The starting design is a 90-residue minibinder that rests two of its helices against a plasmid stabilization protein from the Rhizobium/Agrobacterium group. All structures and binding outcomes described here are computed predictions, not measurements.

Target sequence: MERLPVEYRPEAVDDIEQLFSYILETSFDAVTAARFIDRVFERCEKIGDAPFGGVSRDDLGPGIRSVPFERKAVILYAVRDRTVWITNIFSGRRDYATLLRQTPTDE

Starting design: SRKENLLRWMQILLDLLEKHGQNDYKDKLQALRDEYKETGDASIQKELMPVLVKGNKALQALPSSQISSQDQVKFQVLARYAIKAFKEMQ

Structure prediction before any mutation:
Amino acid sequence: MERLPVEYRPEAVDDIEQLFSYILETSFDAVTAARFIDRVFERCEKIGDAPFGGVSRDDLGPGIRSVPFERKAVILYAVRDRTVWITNIFSGRRDYATLLRQTPTDE
Amino acid sequence: SRKENLLRWMQILLDLLEKHGQNDYKDKLQALRDEYKETGDASIQKELMPVLVKGNKALQALPSSQISSQDQVKFQVLARYAIKAFKEMQ
Repeated sequence: MERLPVEYRPEAVDDIEQLFSYILETSFDAVTAARFIDRVFERCEKIGDAPFGGVSRDDLGPGIRSVPFERKAVILYAVRDRTVWITNIFSGRRDYATLLRQTPTDE
Repeated sequence: SRKENLLRWMQILLDLLEKHGQNDYKDKLQALRDEYKETGDASIQKELMPVLVKGNKALQALPSSQISSQDQVKFQVLARYAIKAFKEMQ
């Protein structure tokens, strides 16, 4: 199977920043927060190795697929133009509700 | 400690600049990191912000054949938080 390049939508970058901020605030440790970012990128890179191995999530949007990331989080992506586009990284079930509503202020 | 965390943060940013051939910005950041390590004085923030902003612009301008999107995003996220962290020490 041929590997596809992995790219990040602005929404995914914002999600990474929010998760990073959360980890830093709860751990008070920059090393822990930096390692978290490395693990996010490592997992996203593996999607490029098997782009259609994720679970189809058309309920969240046309062409959306998901893979788990560590026990509580989910990475959402789509494959377009032979490229894996990371669209979101959600932790917990409340992030699904936000995506389905498409209104970030409902939190 | 906060000083140790910030020094590790700056080291990660240095390594990314060096990996992608941004040696002028890497050298400037190295000098600021060495000064902060020696003095513990957050006054380096004044010089740090333009180095990180310009270093990020340089990395974002590289073609995809020369830098992965992962490294571009990683630098952007870490640079923003380093700038914020030093600013809050004012």

Binder helix 4 supplies most of the interface. At one end, S69 meets the target strand carrying E7 and Y8. Next, Q70, V73 and K74 gather around target F41, near the acidic D38 and E45, while V77, L78, R80 and Y81 follow the target helix bearing E17 and F20. From binder helix 1, N5 and W9 reach a patch formed by target F20, L24, F28 and A30.

## Candidate 1: S69W/Q70W/L78V

Binder S69 hydrogen-bonds to target E7, Q70 touches Y8, F41 and E45, and L78 lies against F20. With all three replaced, the candidate is predicted to bind more weakly than the start. No reliable pose emerges. Two adjacent tryptophans may crowd the site, but their effect cannot be separated from that of L78V.

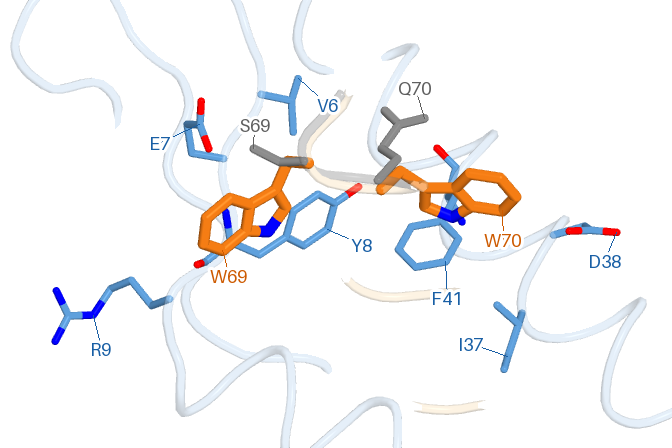
Q70W and S69W laid onto the earlier pose near target E7, Y8 and F41, with old side chains gray, new ones orange and target residues blue. Dashes in these pictures mark polar contacts in a single prediction; a bond that most other predictions lack is treated as absent in the text.

## Candidate 2: S69K/V73F/K74R

Binder S69 meets target E7 and Y8, V73 sits among Y8, V13 and F41, and K74 forms a salt bridge with D38. The variant is predicted to bind far more weakly, and its placement is uncertain. Phenylalanine may overfill the valine's space, though the other substitutions could contribute.

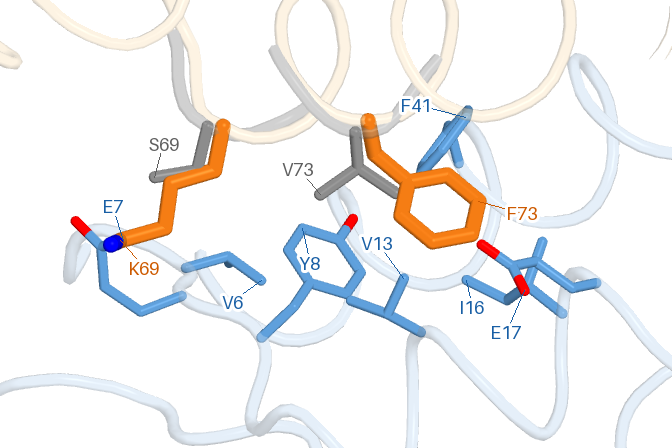
V73F and S69K laid onto the earlier pose near target E7, Y8, V13 and F41.

## Candidate 3: R8I/Q70R

Binder R8 only grazes target V31, while Q70 contacts Y8 and F41 and hydrogen-bonds to E45. This candidate is predicted to bind far more tightly and becomes the best design so far.

I8 now rests on target A30 and V31, and R70 forms salt bridges with D38 and E45 while lying against F41. Isoleucine plausibly suits the small nonpolar patch, and arginine can run along an aromatic ring to deliver its charge to the acids. Both are carried forward, with their separate shares unknown.

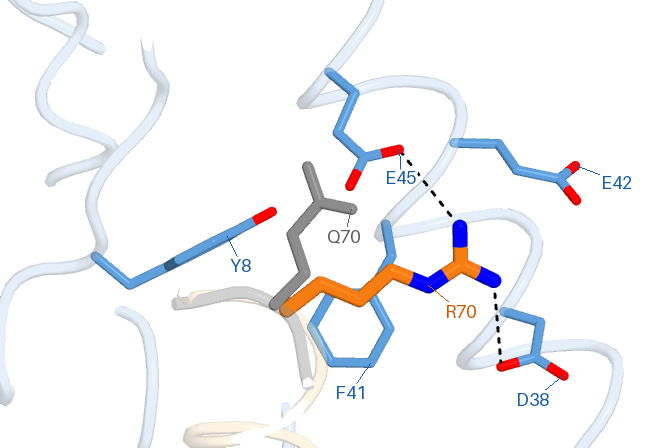
Q70R with target Y8, D38, F41, E42 and E45.

## Candidate 4: D41S

Binder D41 lies in a loop and has no lasting contact with the target. The candidate is predicted to bind about as tightly as the best design so far and is not kept. Serine makes no lasting contact either, which probably explains the indifference.

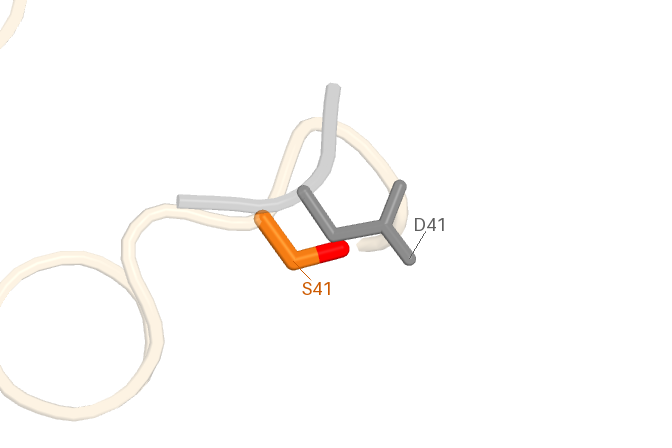
D41S, with no target residue close enough to draw.

## Candidate 5: S69A/R80E

Binder S69 hydrogen-bonds to target E7, and R80 pairs with D14 and E17. Replacing both gives a design predicted to bind more weakly. A69 still touches target E7 and Y8 but lacks the hydrogen bond, and E80 puts a negative charge beside E17. Trading attraction for repulsion is a likely cause, although neither substitution is tested alone.

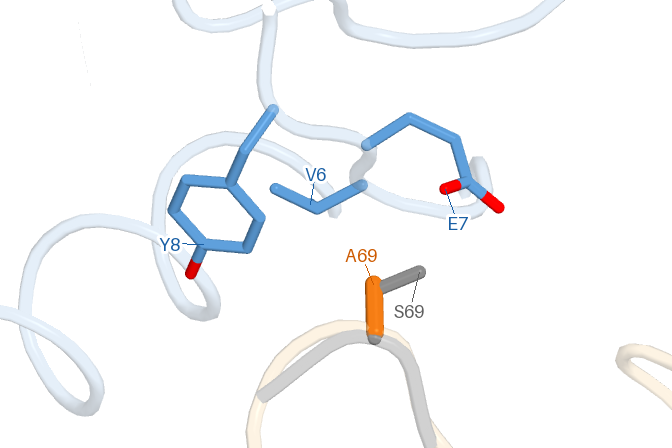
S69A beside target V6, E7 and Y8.

## Candidate 6: K19E/S69V/Y81N

Binder K19 has no persistent target contact, S69 meets E7 and Y8, and Y81 leans on F20 and L24. Predicted to bind more tightly, this becomes the best design so far, with all three substitutions retained.

V69 contacts target Y8 and F41, N81 hydrogen-bonds to S21 and touches L24, and binder E19 remains unengaged. The pose shifts, turning helix 1 from target A30 toward F28. The gain may reflect nonpolar contact at one end of helix 4 and a compact polar partner for S21 at the other.

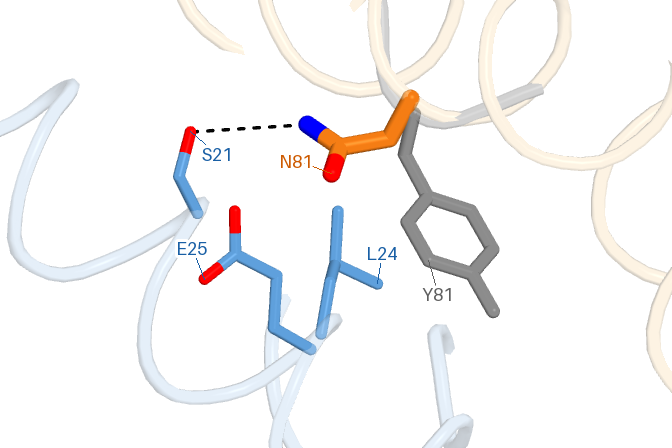
Y81N near target S21, L24 and E25, with the old binder laid onto the new pose.

## Candidate 7: N5Y/W9N/R70Y

Binder N5 hydrogen-bonds to the backbone of target F28, W9 covers L24, F28 and A30, and R70 pairs with D38. The result is predicted to bind more weakly. Y5 spreads over target L24 and the adjoining loop without the backbone bond, N9 hardly reaches A30, and Y70 offers D38 a hydrogen bond in place of a salt bridge. The added aromatic surface apparently fails to repay these losses.

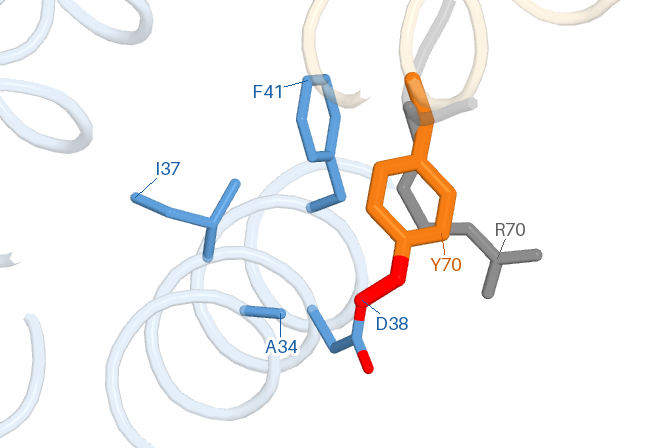
R70Y among target A34, I37, D38 and F41.

## Candidate 8: R70A/K74L/L78M

Binder R70 and K74 both form salt bridges with target D38, and L78 touches L24. This variant is predicted to bind far more weakly. Nonpolar contacts remain: A70 with target F41, L74 with F20 and A34, and M78 with F20. D38, however, loses both positive partners, the likeliest reason for the drop.

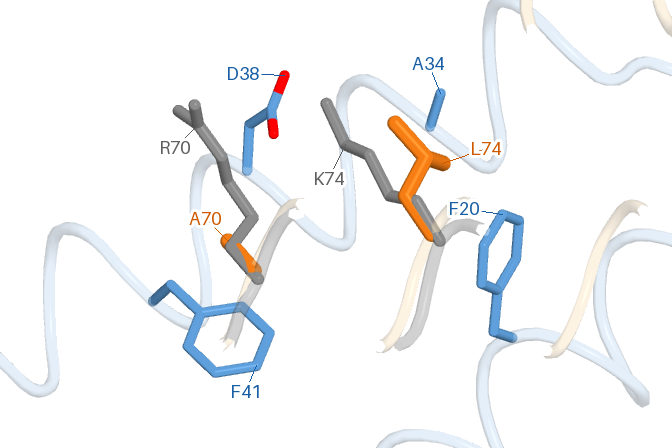
K74L and R70A with target F20, A34, D38 and F41.

## Candidate 9: V69S

Binder V69 sits against target Y8 and F41. With the original serine restored, the design is predicted to bind more weakly. S69 regains its hydrogen bond to target E7 but does not reach F41, and helix 1 shifts back from F28 toward A30. This single reversal suggests that valine contributes to candidate 6's gain, perhaps by supporting that design's pose.

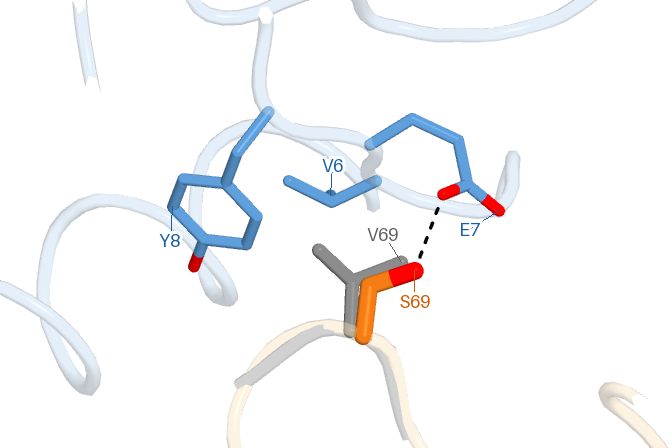
V69S near target V6, E7 and Y8, with the old binder laid onto the new pose.

## Candidate 10: V73E/V77N

Binder V73 touches target E17 and F41, and V77 touches E17, F20 and S21. The double substitution yields a candidate predicted to bind far more weakly, with no dependable docking arrangement. Polar groups are probably costly to bury in the middle of the interface, and glutamate may also repel target E17.

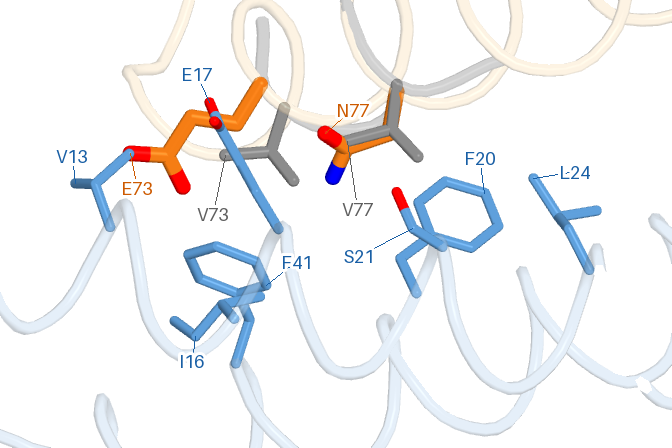
V77N and V73E laid onto the earlier pose near target E17, F20, S21 and F41.

## Candidate 11: R70D/V77F/K84G

Binder R70 pairs with target D38, V77 nestles against E17, F20 and S21, and K84 pairs with E25. This combination is predicted to bind far more weakly. The pose is too uncertain to reveal new contacts, but charge reversal beside target D38, extra bulk at binder position 77 and a helix-destabilizing glycine are all plausible costs.

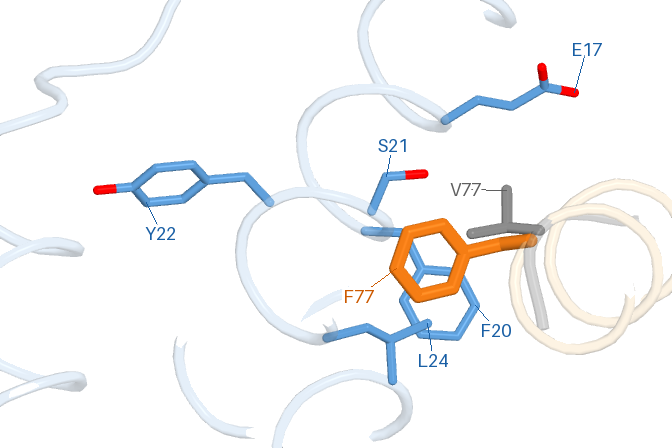
V77F laid onto the earlier pose near target E17, F20, S21 and L24.

## Candidate 12: N81Y

Binder N81 hydrogen-bonds to target S21 and touches L24. Returning to tyrosine gives a design predicted to bind more weakly. Y81 contacts target S21, L24 and E25 and hydrogen-bonds to E25, yet the salt bridges from binder R80 to E17 and from K84 to E25 disappear. The larger ring seems to cost its neighbors more than it adds, supporting a role for Y81N in candidate 6.

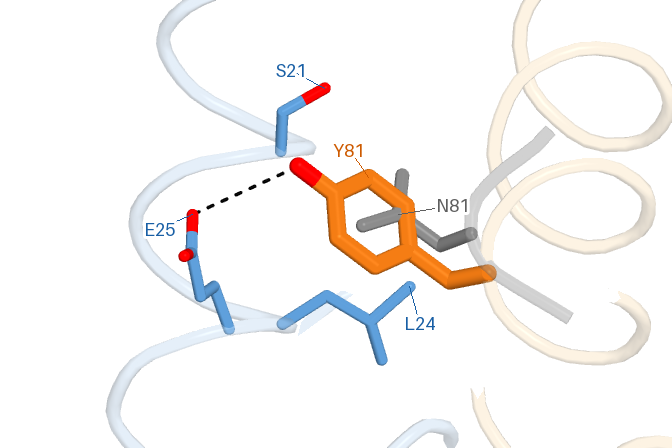
N81Y beside target S21, L24 and E25.

## Candidate 13: V77N

Binder V77, which contacts target E17, F20 and S21, now changes alone. The candidate is predicted to bind far more weakly. N77 still touches target E17 and F20, while binder K84 loses its salt bridge to E25. Since the side chains are similar in size, the likely penalty is a polar amide taken out of water without a hydrogen-bond partner.

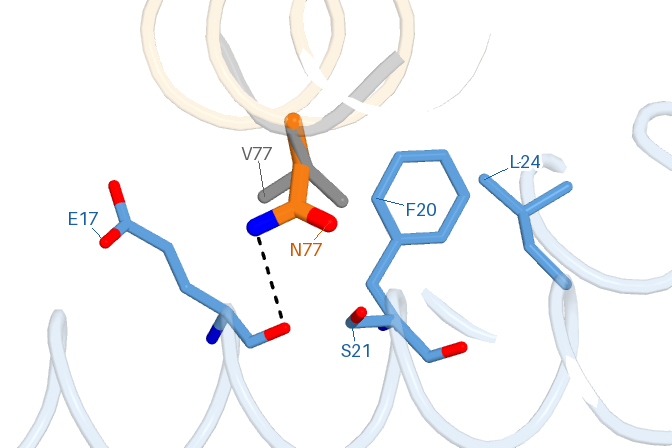
V77N with target E17, F20, S21 and L24.

## Candidate 14: V77W

The same binder valine, set against target E17, F20 and S21, becomes tryptophan. Compared with the best design so far, this is predicted to bind far more weakly. W77 additionally reaches target L24, A33 and I37 and hydrogen-bonds to S21, but binder R2, L6 and W9 all lose contact with F28. The bulky ring probably disturbs how the two helices sit, despite its own wider reach.

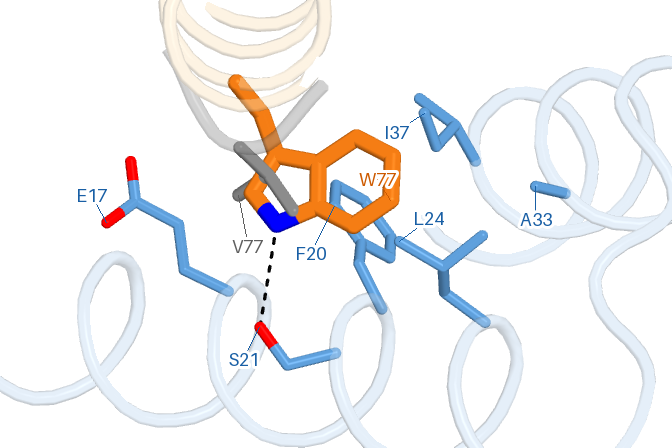
V77W among target E17, F20, S21, L24, A33 and I37.

## Candidate 15: V73E/V77K/L78F

Binder V73, V77 and L78 form a nonpolar ridge facing target E17, F20, S21, L24 and F41. With that ridge replaced, the design is predicted to bind far more weakly and cannot be placed reliably. Burying charges at both valine positions is a likely problem, while the effect of L78F is unresolved.

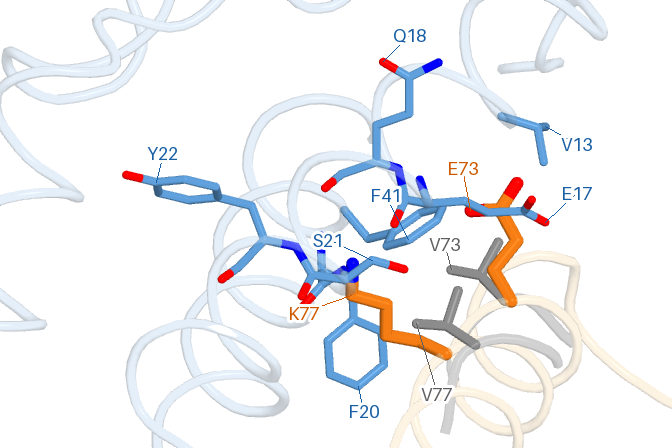
V77K and V73E laid onto the earlier pose near target V13, E17, F20 and F41.

## Candidate 16: W9I

On binder helix 1, W9 lies across target L24, F28 and A30. The isoleucine variant is predicted to bind more tightly and takes over as the best design so far.

I9 contacts target F20 and A30 in a shifted pose. Binder R2, N5 and L6 give up their packing against F28, while N5 gains contacts with target L24 and D29 and a hydrogen bond to the A30 backbone. A smaller side chain that is still hydrophobic may let helix 1 settle better against this loop.

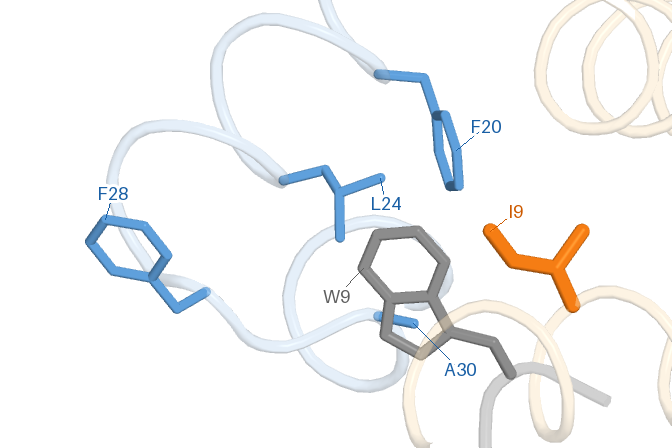
W9I with target F20, L24, F28 and A30.

## Candidate 17: V69K/Q76E/V77I

In the new pose, binder V69 touches target E7 and Y8, Q76 touches V13, and V77 meets I16, E17 and F20. Predicted binding is essentially unchanged, and the substitutions are not kept. K69 adds a salt bridge to target E7, E76 only brushes V13, and I77 extends to V13. Isoleucine appears tolerable at 77, although gains and losses could be cancelling.

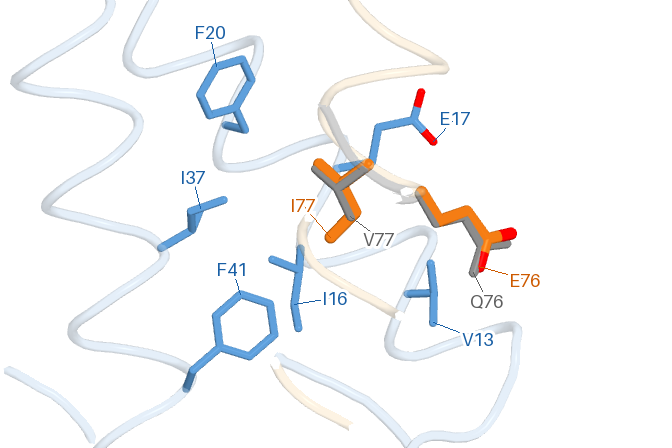
V77I and Q76E near target V13, I16, E17 and F20.

## Candidate 18: V69N

Binder V69 lies along target E7 and Y8. With asparagine there, the design is predicted to bind about equally well, so valine stays. N69 hydrogen-bonds to target E7 and the V6 backbone, but binder R70 loses its salt bridge with E45, which may offset the new bonds.

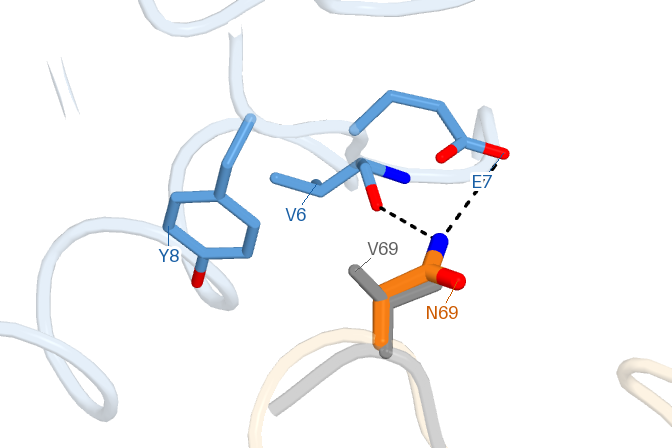
V69N beside target V6, E7 and Y8.

## Candidate 19: Q76M

Binder Q76 rests against target V13. Methionine leaves predicted binding about the same and is not carried forward. M76 makes only a glancing contact with V13, suggesting that this position contributes little.

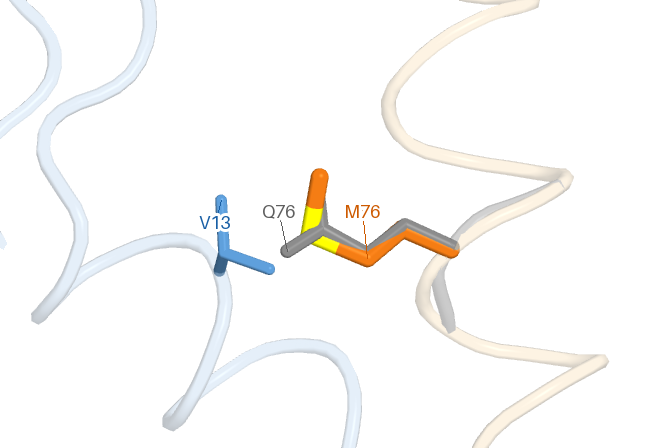
Q76M next to target V13.

## The final design

The best design overall is candidate 16, which carries R8I/W9I/K19E/S69V/Q70R/Y81N. It is predicted to bind far more tightly than the start, and its interface is modelled with confidence.

Final sequence: SRKENLLIIMQILLDLLEEHGQNDYKDKLQALRDEYKETGDASIQKELMPVLVKGNKALQALPSSQISVRDQVKFQVLARNAIKAFKEMQ

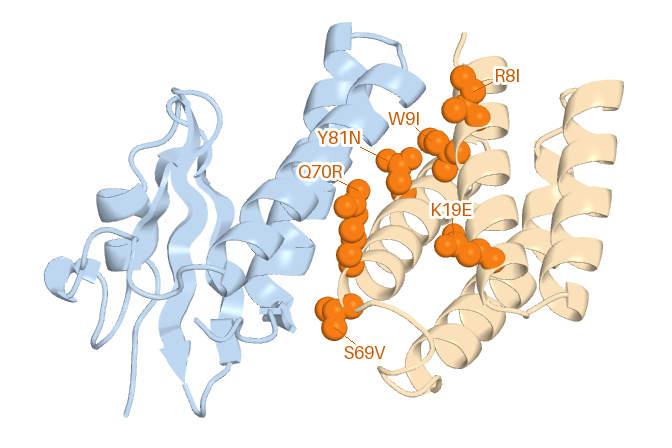
The whole final complex, with the target pale blue, the binder pale orange and side chains that differ from the start as orange spheres.

## What this target wants from a binder

The predictions favor a compact nonpolar center on helix 4, with binder V73 against target Y8, V13 and F41, and V77 against I16, E17 and F20. Position 77 gives the clearest evidence: either asparagine or tryptophan alone is very costly, while isoleucine seems acceptable. The case for valine at 73 rests on combined substitutions.

Around that center, the predictions favor positive charge. Binder R70 pairs with target D38, E42 and E45, K74 with D38, and R80 with D14 and E17. At the ends of the contact, asparagine is preferred to tyrosine at 81, opposite target S21, and valine to serine at 69, although asparagine does as well there in the final design. On helix 1, the favored arrangement places isoleucines at 8 and 9 by target F20, A30 and V31, with N5 bonding to the loop backbone.

The changes to avoid are polar, charged or large aromatic side chains at the central valines, and removal or reversal of the charges facing the target's acids. Extra contacts at one position do not ensure tighter predicted binding, particularly when neighboring residues lose theirs.